The target was a DUF4840 domain-containing protein from Porphyromonas.

Target sequence: MNKMSIIQWGTVGALLTLLFSSCLNMNGYQPMEVQRYHMGSAMVNDKPYEHVVYFSQYGSLDNPFLRSNRMDNMVLFPILLSPAGGDQKTDVAYTILLCIDAKEGIPVLNKPYTIVRNSLLDKARNSDEIMRLFISQRSKLLTEGAEGIAVVYDYANRLRVSASGTVTFTSFDMVLKNCSGTYTFNTEEPKDKVLVFKNGTIATRIARDNRML

Starting nanobody, numbered sequentially along the chain: QVQLVESGGGLVQAGGSLTLSCVASGRTDTIDSMGWFRQAPGKEREFVAAIIWFTDITNYADSVKGRFTISRDDAKNTVYLQMNSLKPEETAVYYCAAIERAILTFRPSDVDYWGQGTQVTVSS

Here is the predicted structure of the unmutated complex.
């Protein structure tokens, strides 16, 4: 790998450089250990984005991982996306708050969970209200074929909008507390600010809880 | 234009607790992140805690994690810093900060609006 390739490849070059440096640096341990893993990515309206991970030199995120909730039978995942290829690891362009109906907080592997838009979610002011709406509306949502909800926060446009799509888990290891999966979402409205999330990938840790609220 | 007003500072014994408040006014609908910094005499301002308004996702400096809690009251446009198990080295002026971007880690250069600060003094 030459230096010009690294310079020309913003995100890819940065990732390869970090991995290569970690191999050469035998004390690659970092406080909080958040920066060691690529947490996922997506194409948003055909532009590359990466899941935001906290860099330990600035502190640690509270609850940055996927949450598996046994008593509320749900998975919660706040997916934070920033533009790929830059030193913008602190800027969040989009947050997707994902809530999935999963018995004992453990999703069925290789099952596309159906996410349906819900206009009540557009009125929710924060993540607590979204979780309360999901829990209170779960029976109705399931009857309507919705296995989960997703709310997209578009910070540049100050827009909060529910999305439709799917999420599929390809691994969910309760011993190692990690999981992997894929997703696709579409906000569908408003027409001039539609966000389409394609080729979404998840590779994150699992935080196991008994009750979310 | 956003104005930030801190309150709740004062003198507290080591091991004690104190709650700081920051009320935001003006065009607060433009604020995506709020947080706290502190500055001890002769030192640079350092990050303490942050919250992203829409998601309640929080971030803490390692030195305060587990002892400090940032929270907010959306109806009052107020952010709080609950400080427990205070140490003498945490004596500083505490500044409220607001940012018109969703940012997980605050540097002083990222801050769009500062409060005037509130003194916290932790006696040994």
């Amino acid at each position: 790998m030459n230096k010009m390739s690294i310079i020309q490849w913003g995100t890819v070059g940065a990732l390869l450089t970090l991995l290569f440096s970690s191999c050469l640096n035998m004390n690659g341990y970092q406080p909080m250990e958040v920066q060691r893993y690529h947490m996922g990515s997506a194409m948003v309206n055909d532009k590359p984005y990466e899941h935001v991970v906290y860099f330990s030199q600035y502190g640690s995120l509270d609850n940055p991982f996927l949450r598996s909730n046994r008593m509320d039978n749900m998975v919660l995942f706040p997916i934070l996306l920033s533009p790929a290829g830059g030193d913008q690891k602190t800027d969040v362009a989009y947050t997707i708050l994902l809530c999935i109906d999963a018995k004992e907080g453990i999703p069925v592997l290789n099952k596309p969970y159906t996410i349906v838009r819900n206009s009540l979610l557009d009125k929710a002011r924060n993540s607590d209200e979204i979780m309360r709406l999901f829990i209170s509306q779960r029976s109705k949502l399931l009857t309507e074929g919705a296995e989960g909800i997703a709310v997209v926060y578009d910070y540049a446009n100050r827009l909060r909008v529910s999305a439709s799509g799917t999420v599929t888990f390809t691994s969910f290891d309760m011993v190692l507390k990690n999981c992997s999966g894929t997703y696709t979402f579409n906000t569908e409205e408003p027409k001039d600010k539609v966000l389409v999330f394609k080729n979404g990938t998840i590779a994150t840790r699992i935080a196991r809880d008994n009750r979310m609220l | 234009q956003v104005q930030l007003v801190e309150s709740g500072g004062g003198l507290v014994q080591a091991g004690g607790s104190l709650t700081l408040s920051c009320v935001a006014s003006g065009r607060t609908d433009t604020i995506d992140s709020m947080g706290w910094f502190r500055q001890a005499p002769g030192k640079e301002r350092e990050f303490v805690a942050a919250i992203i308004w829409f998601t309640d996702i929080t971030n803490y400096a390692d030195s305060v994690k587990g002892r400090f809690t940032i929270s907010r009251d959306d109806a009052k446009n107020t952010v709080y810093l609950q400080m427990n198990s205070l140490k003498p080295e945490e004596t500083a002026v505490y500044y409220c900060a607001a940012i018109e971007r969703a940012i997980l880690t605050f540097r002083p250069s990222d801050v769009d609006y500062w409060g005037q600060g509130t003194q916290v003094t932790v006696s040994s």

All structures were modelled, and every statement about binding is a prediction drawn from those models, not a measurement.

## Substitutions I52->L and T55->R

The variant carrying I52->L and T55->R, both in CDR2, was predicted to bind far less tightly than the starting design. I52 had packed against target Y155, while T55 had rested on target T95 and Y153 and formed a backbone hydrogen bond to S127. A long, charged arginine may have fitted poorly there, but no reliable pose emerged to separate the two effects.

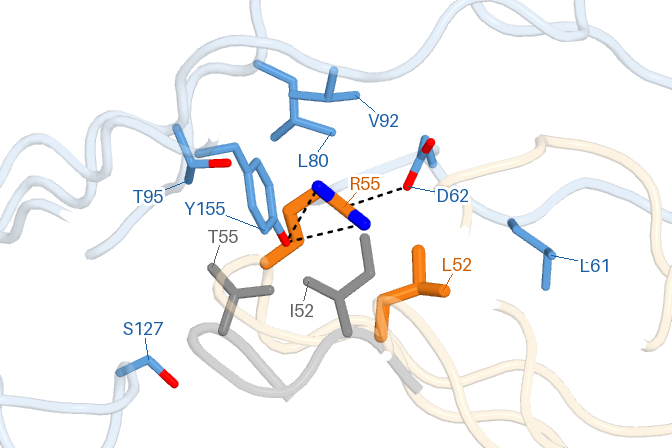
I52->L and T55->R, with old side chains in gray, new ones in orange, and target residues including T95, S127 and Y155 in blue. Dashes in these pictures mark polar contacts in a single prediction; only those that persist from model to model count as bonds in the text.

## Substitutions D56->R and I57->M

Applied together in CDR2, D56->R and I57->M were predicted to be highly detrimental to binding. D56 had lain near the like-charged target D128, and I57 had packed against target P78 and L80. Charge reversal could in principle have relieved a repulsion, but the variant could not be placed with confidence, leaving the loss unexplained.

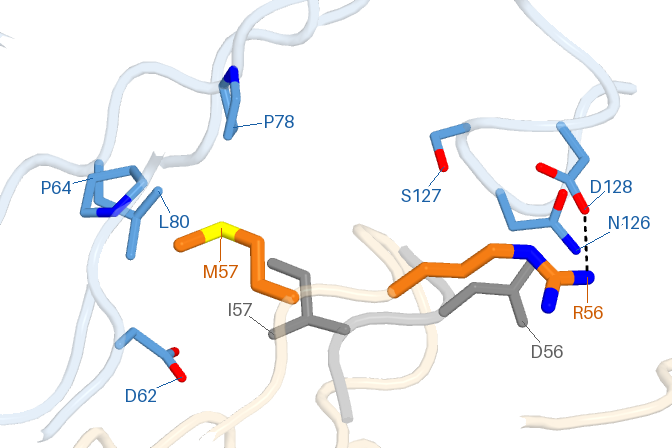
D56->R and I57->M beside target P78, L80 and D128.

## Substitutions D29->N and I57->G

Computed binding after D29->N in CDR1 and I57->G in CDR2 was much weaker. D29 had only grazed target R158, whereas glycine removed the side chain that had covered target P78 and L80. Lost hydrophobic packing was a plausible cause, although the model gave no dependable pose to support this.

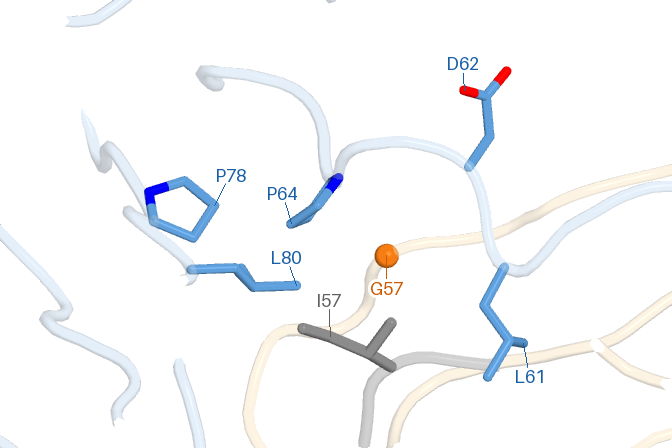
I57->G near target L61, P78 and L80.

## Substitutions T55->M and A102->Y

With T55->M in CDR2 and A102->Y in CDR3, predicted binding was severely compromised. A102 had shared a backbone hydrogen bond with target V92 and, like T55, lay against a target tyrosine, in its case Y155. Both replacements added bulk at close contacts, suggesting crowding, but the binding mode remained unresolved.

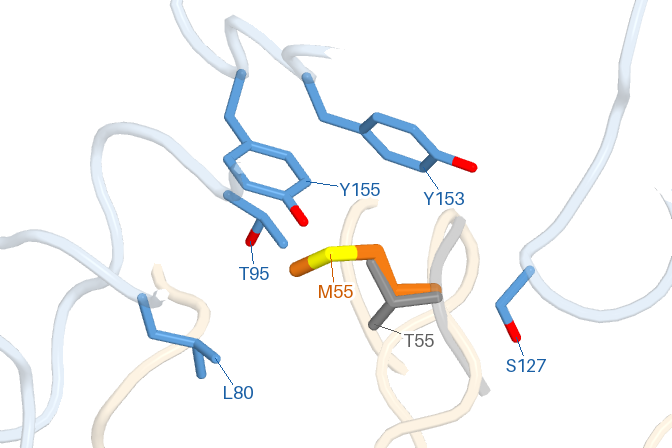
T55->M, laid onto the earlier design's pose, near target T95, S127, Y153 and Y155.

## Substitutions F54->W and I103->W

The variant with F54->W in CDR2 and I103->W in CDR3 was expected to bind less tightly than the running best. F54 had packed against target Y153 and Y155, while I103 had merely brushed target T90 and D91. Tryptophan offered more surface at both sites, but without a credible pose neither indole could be assessed.

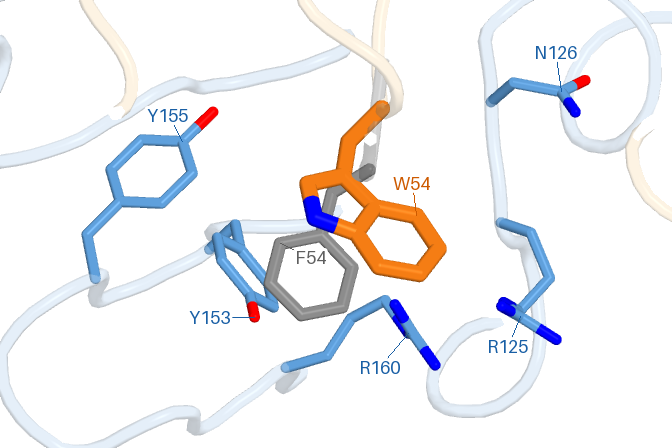
F54->W near target Y153, Y155 and R160.

## Substitutions D29->H and T30->Y

Applied to CDR1, D29->H and T30->Y were predicted to be detrimental. The backbone hydrogen bond to target R158 passed from position 30 to H29, and Y30 made only glancing contact with that arginine. The pair thus removed a negative charge near a positive one without adding appreciable packing, which may have accounted for the decline.

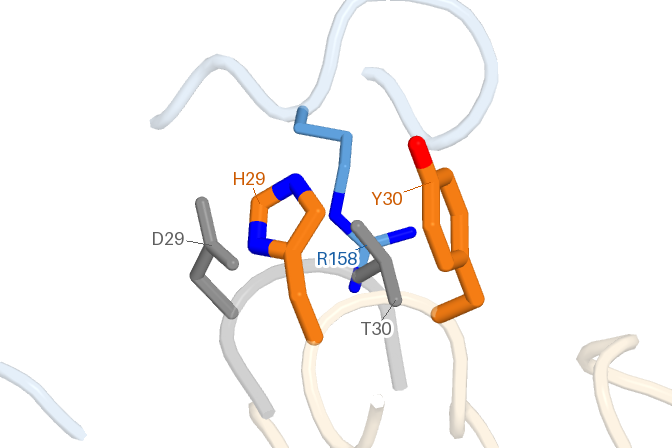
D29->H and T30->Y beside target R158.

## Substitutions F54->M and A102->L

Modelled binding after F54->M in CDR2 and A102->L in CDR3 was weaker. Both original residues had packed against target Y155, and no trustworthy pose was obtained for their replacements. Enlarging A102 had again accompanied a loss, hinting at limited room beside its backbone bond to target V92, though it was never changed alone.

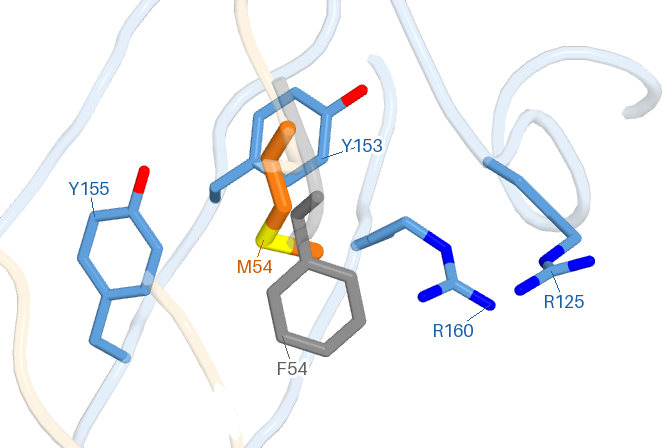
F54->M near target Y153, Y155 and R160.

## Substitutions R101->K and T105->L

With R101->K and T105->L in CDR3, predicted binding was essentially unchanged. Lysine preserved the packing and salt bridge with target D91, suggesting that either basic residue could serve. L105 gave up threonine's packing on target Y58 and only skimmed S56 and T90. The starting design remained the running best.

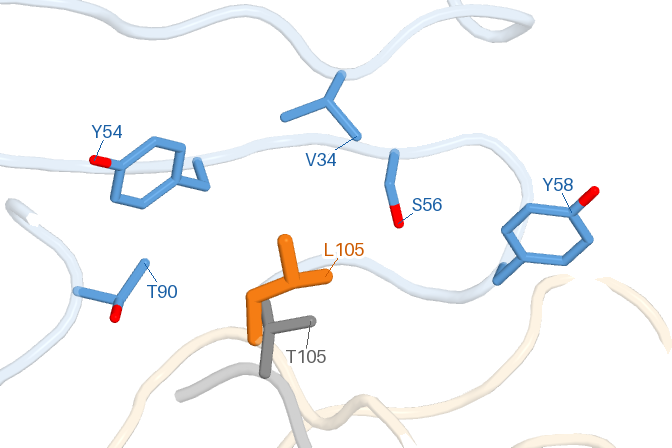
T105->L among target Y54, S56, Y58 and T90.

## Substitutions I52->L and T105->V

The variant combining I52->L in CDR2 with T105->V in CDR3 was predicted to bind more tightly, and became the running best. L52 retained target Y155 and also reached V92, while valine, similar in shape to threonine but nonpolar, stayed against target Y58. Binder A102 gained packing on target V92 and binder W53 a backbone hydrogen bond to target Y155, although binder D74 lost its salt bridge to target R125.

Better hydrophobic packing probably contributed, but neither substitution was isolated. The tolerance of L52 here pointed to T55->R as the likelier liability in the first variant.

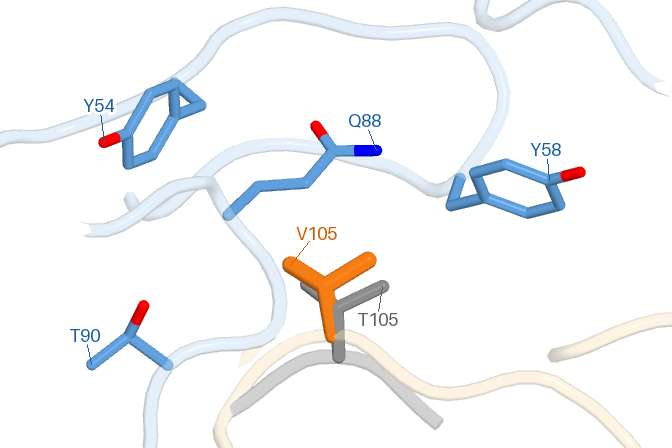
T105->V beside target Y54, Y58 and T90.

## Substitutions T55->P and I57->S

Applied to CDR2 of the new running best, T55->P and I57->S were predicted to impair binding. Proline kept contact with target T95 and added L97, but serine abandoned isoleucine's packing on target P78 and L80, scarcely reaching L80 and N63. Binder D32 and L52 also lost their packing on target Y155. A small polar residue seemed ill suited to the hydrophobic patch, though proline may also have constrained the loop.

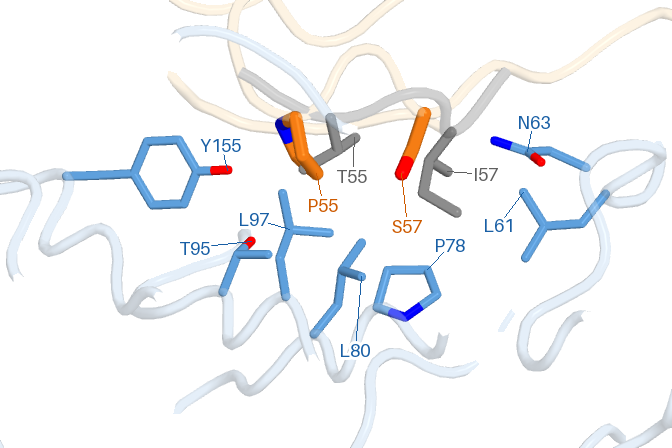
T55->P and I57->S near target P78, L80, T95 and L97.

## Substitution F54->L

Computed binding after F54->L in CDR2 was much weaker. Leucine still packed against target Y153, and added T95 and a backbone hydrogen bond with S127. However, the pose shifted, and binder L52 and W53 lost their contacts with target Y155. The local gains apparently did not compensate for this displacement.

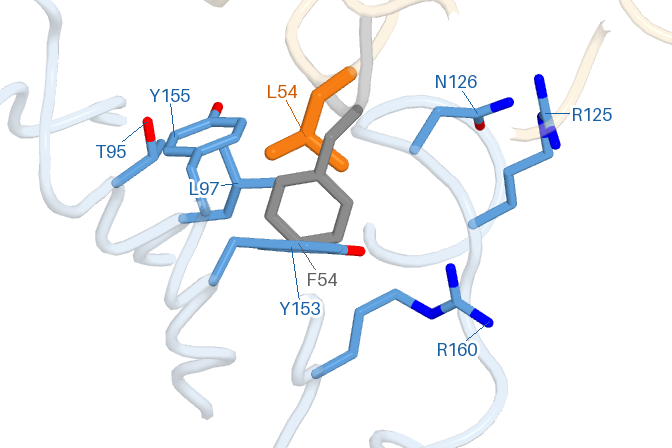
F54->L among target T95, Y153, Y155 and R160.

## Substitutions T30->D and W53->L

With T30->D in CDR1 and W53->L in CDR2, predicted binding stayed about the same, and neither was retained. Where T30 had made only marginal contact in the running best, aspartate formed a salt bridge, packing and a backbone hydrogen bond with target R158. Meanwhile, position 53 lost its backbone bond to target Y155, and binder L52 its packing there. Gains and losses may have cancelled.

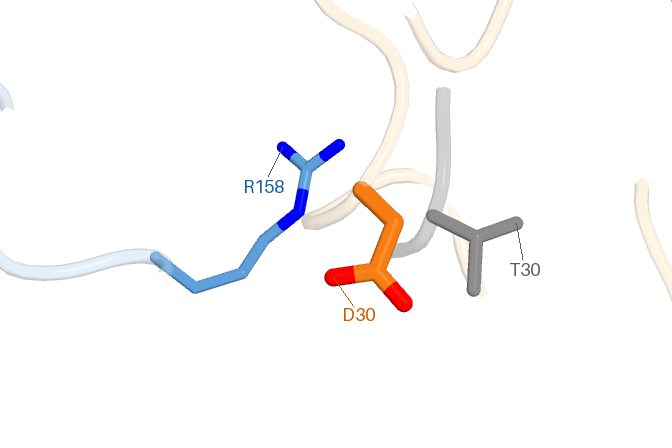
T30->D beside target R158.

## Substitutions I99->S and E100->K

The CDR3 variant with I99->S and E100->K was expected to bind about as tightly as the running best. Neither position contacted the target consistently before or after, which probably explained the indifference. A new salt bridge between binder D110 and target K89 brought no evident benefit, and the pair was not kept.

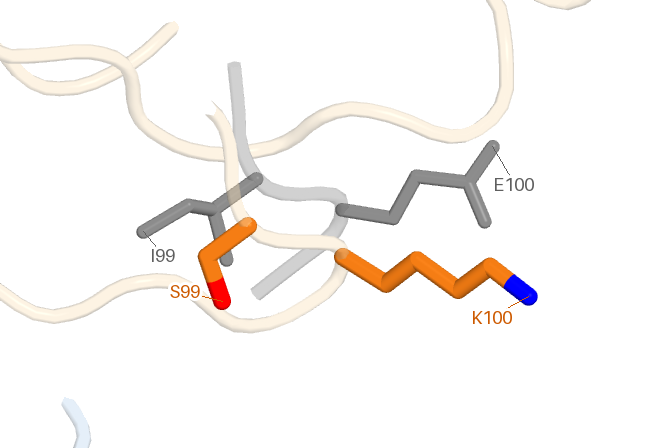
I99->S and E100->K, with no target residue close enough to be drawn.

## Substitution L52->F

Applied alone in CDR2, L52->F was predicted to be highly beneficial, and the variant became the running best. Leucine had packed against target V92 and Y155, whereas phenylalanine met target L61. Binder T55 regained its backbone hydrogen bond to target S127 and binder L104 gained packing on target Y54, although the bond from binder W53 to target Y155 was lost. The larger ring probably filled this hydrophobic region better than either aliphatic residue had.

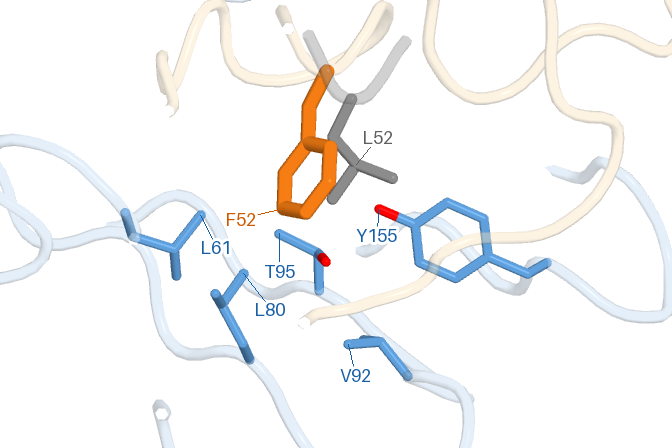
L52->F among target L61, L80, V92 and Y155.

## Substitutions T30->V and L104->D

Modelled binding after T30->V in CDR1 and L104->D in CDR3 was much weaker. Valine kept the backbone hydrogen bond that position 30 made to target R158 in the running best. Leucine had packed against target Y54 and V92, while aspartate lay against Y54 and L61. The cost of desolvating a carboxylate among nonpolar side chains was the likelier cause, though it was not tested separately.

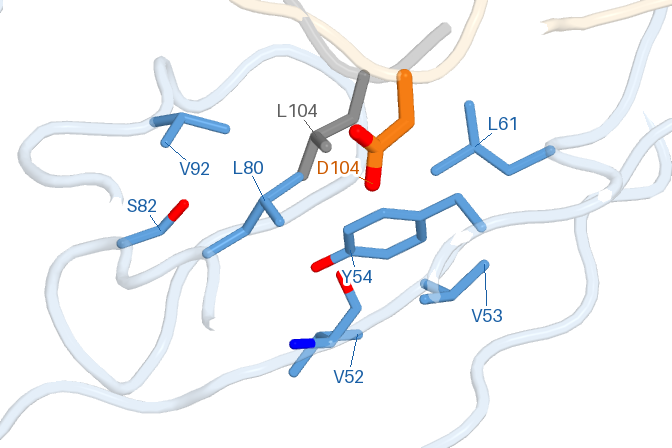
L104->D among target Y54, L61, L80 and V92.

## Substitutions F54->S and D56->G

With F54->S and D56->G in CDR2, predicted binding improved, and both were carried forward. Serine kept the packing on target Y153 and added a hydrogen bond to it, along with a backbone bond to target R160. Glycine removed the negative charge near target D128 and only grazed N126. Binder F52 gained packing on target V92, and binder T55 a hydrogen bond to target Y155.

Serine's hydroxyl offered a bond that phenylalanine, leucine and methionine side chains could not, but relief of repulsion or added loop flexibility from glycine could equally have explained the gain.

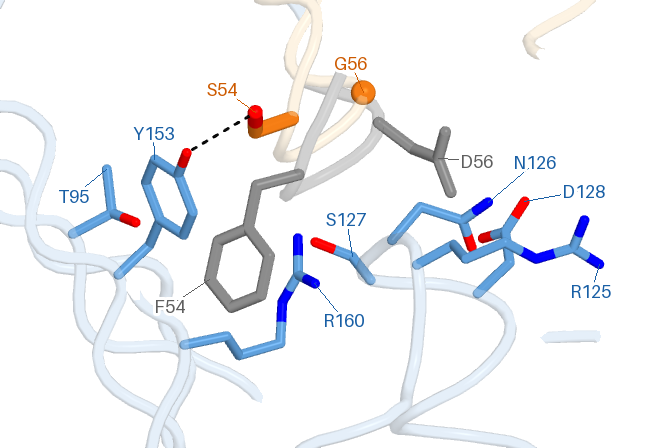
F54->S and D56->G near target N126, D128, Y153 and R160.

## Requirements of the interface

The best design overall carried I52->F, F54->S, D56->G and T105->V. It was predicted to bind far more tightly than the starting nanobody, with a confidently modelled interface.

Final sequence: QVQLVESGGGLVQAGGSLTLSCVASGRTDTIDSMGWFRQAPGKEREFVAAIFWSTGITNYADSVKGRFTISRDDAKNTVYLQMNSLKPEETAVYYCAAIERAILVFRPSDVDYWGQGTQVTVSS

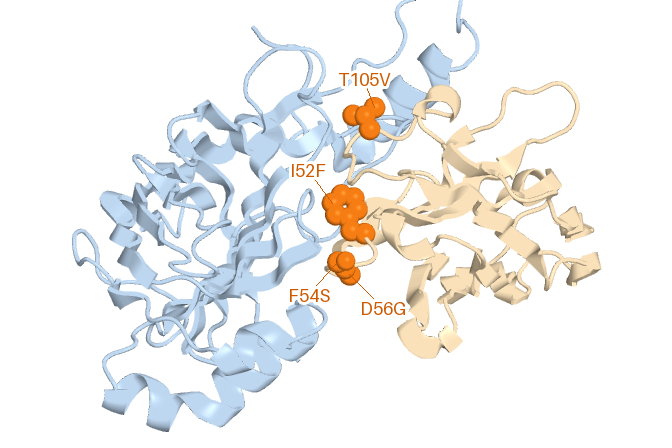
The final complex, with the target in pale blue, the binder in pale orange and side chains differing from the start as orange spheres.

The predictions favored hydrophobic side chains against target Y54, Y58, L61, L80 and V92. Phenylalanine at binder position 52 was the best-supported choice, accompanied by I57, L104 and V105. Beside target Y153 and Y155, they favored compact residues: S54 and T55 for hydrogen bonding, with G56 following them, and alanine at 102. Binder D32 and a basic residue at 101 complemented target R158 and D91, respectively. Backbone hydrogen bonds from binder T58, Y60, A102, L104 and F106 to target D62, S60, V92, T90 and Y58, in that order, further supported the final model.

The predictions disfavored leucine at binder position 54. More tentatively, because these changes came only in pairs, they argued against added bulk at 55 or 102, replacement of I57, and a negative charge at 104.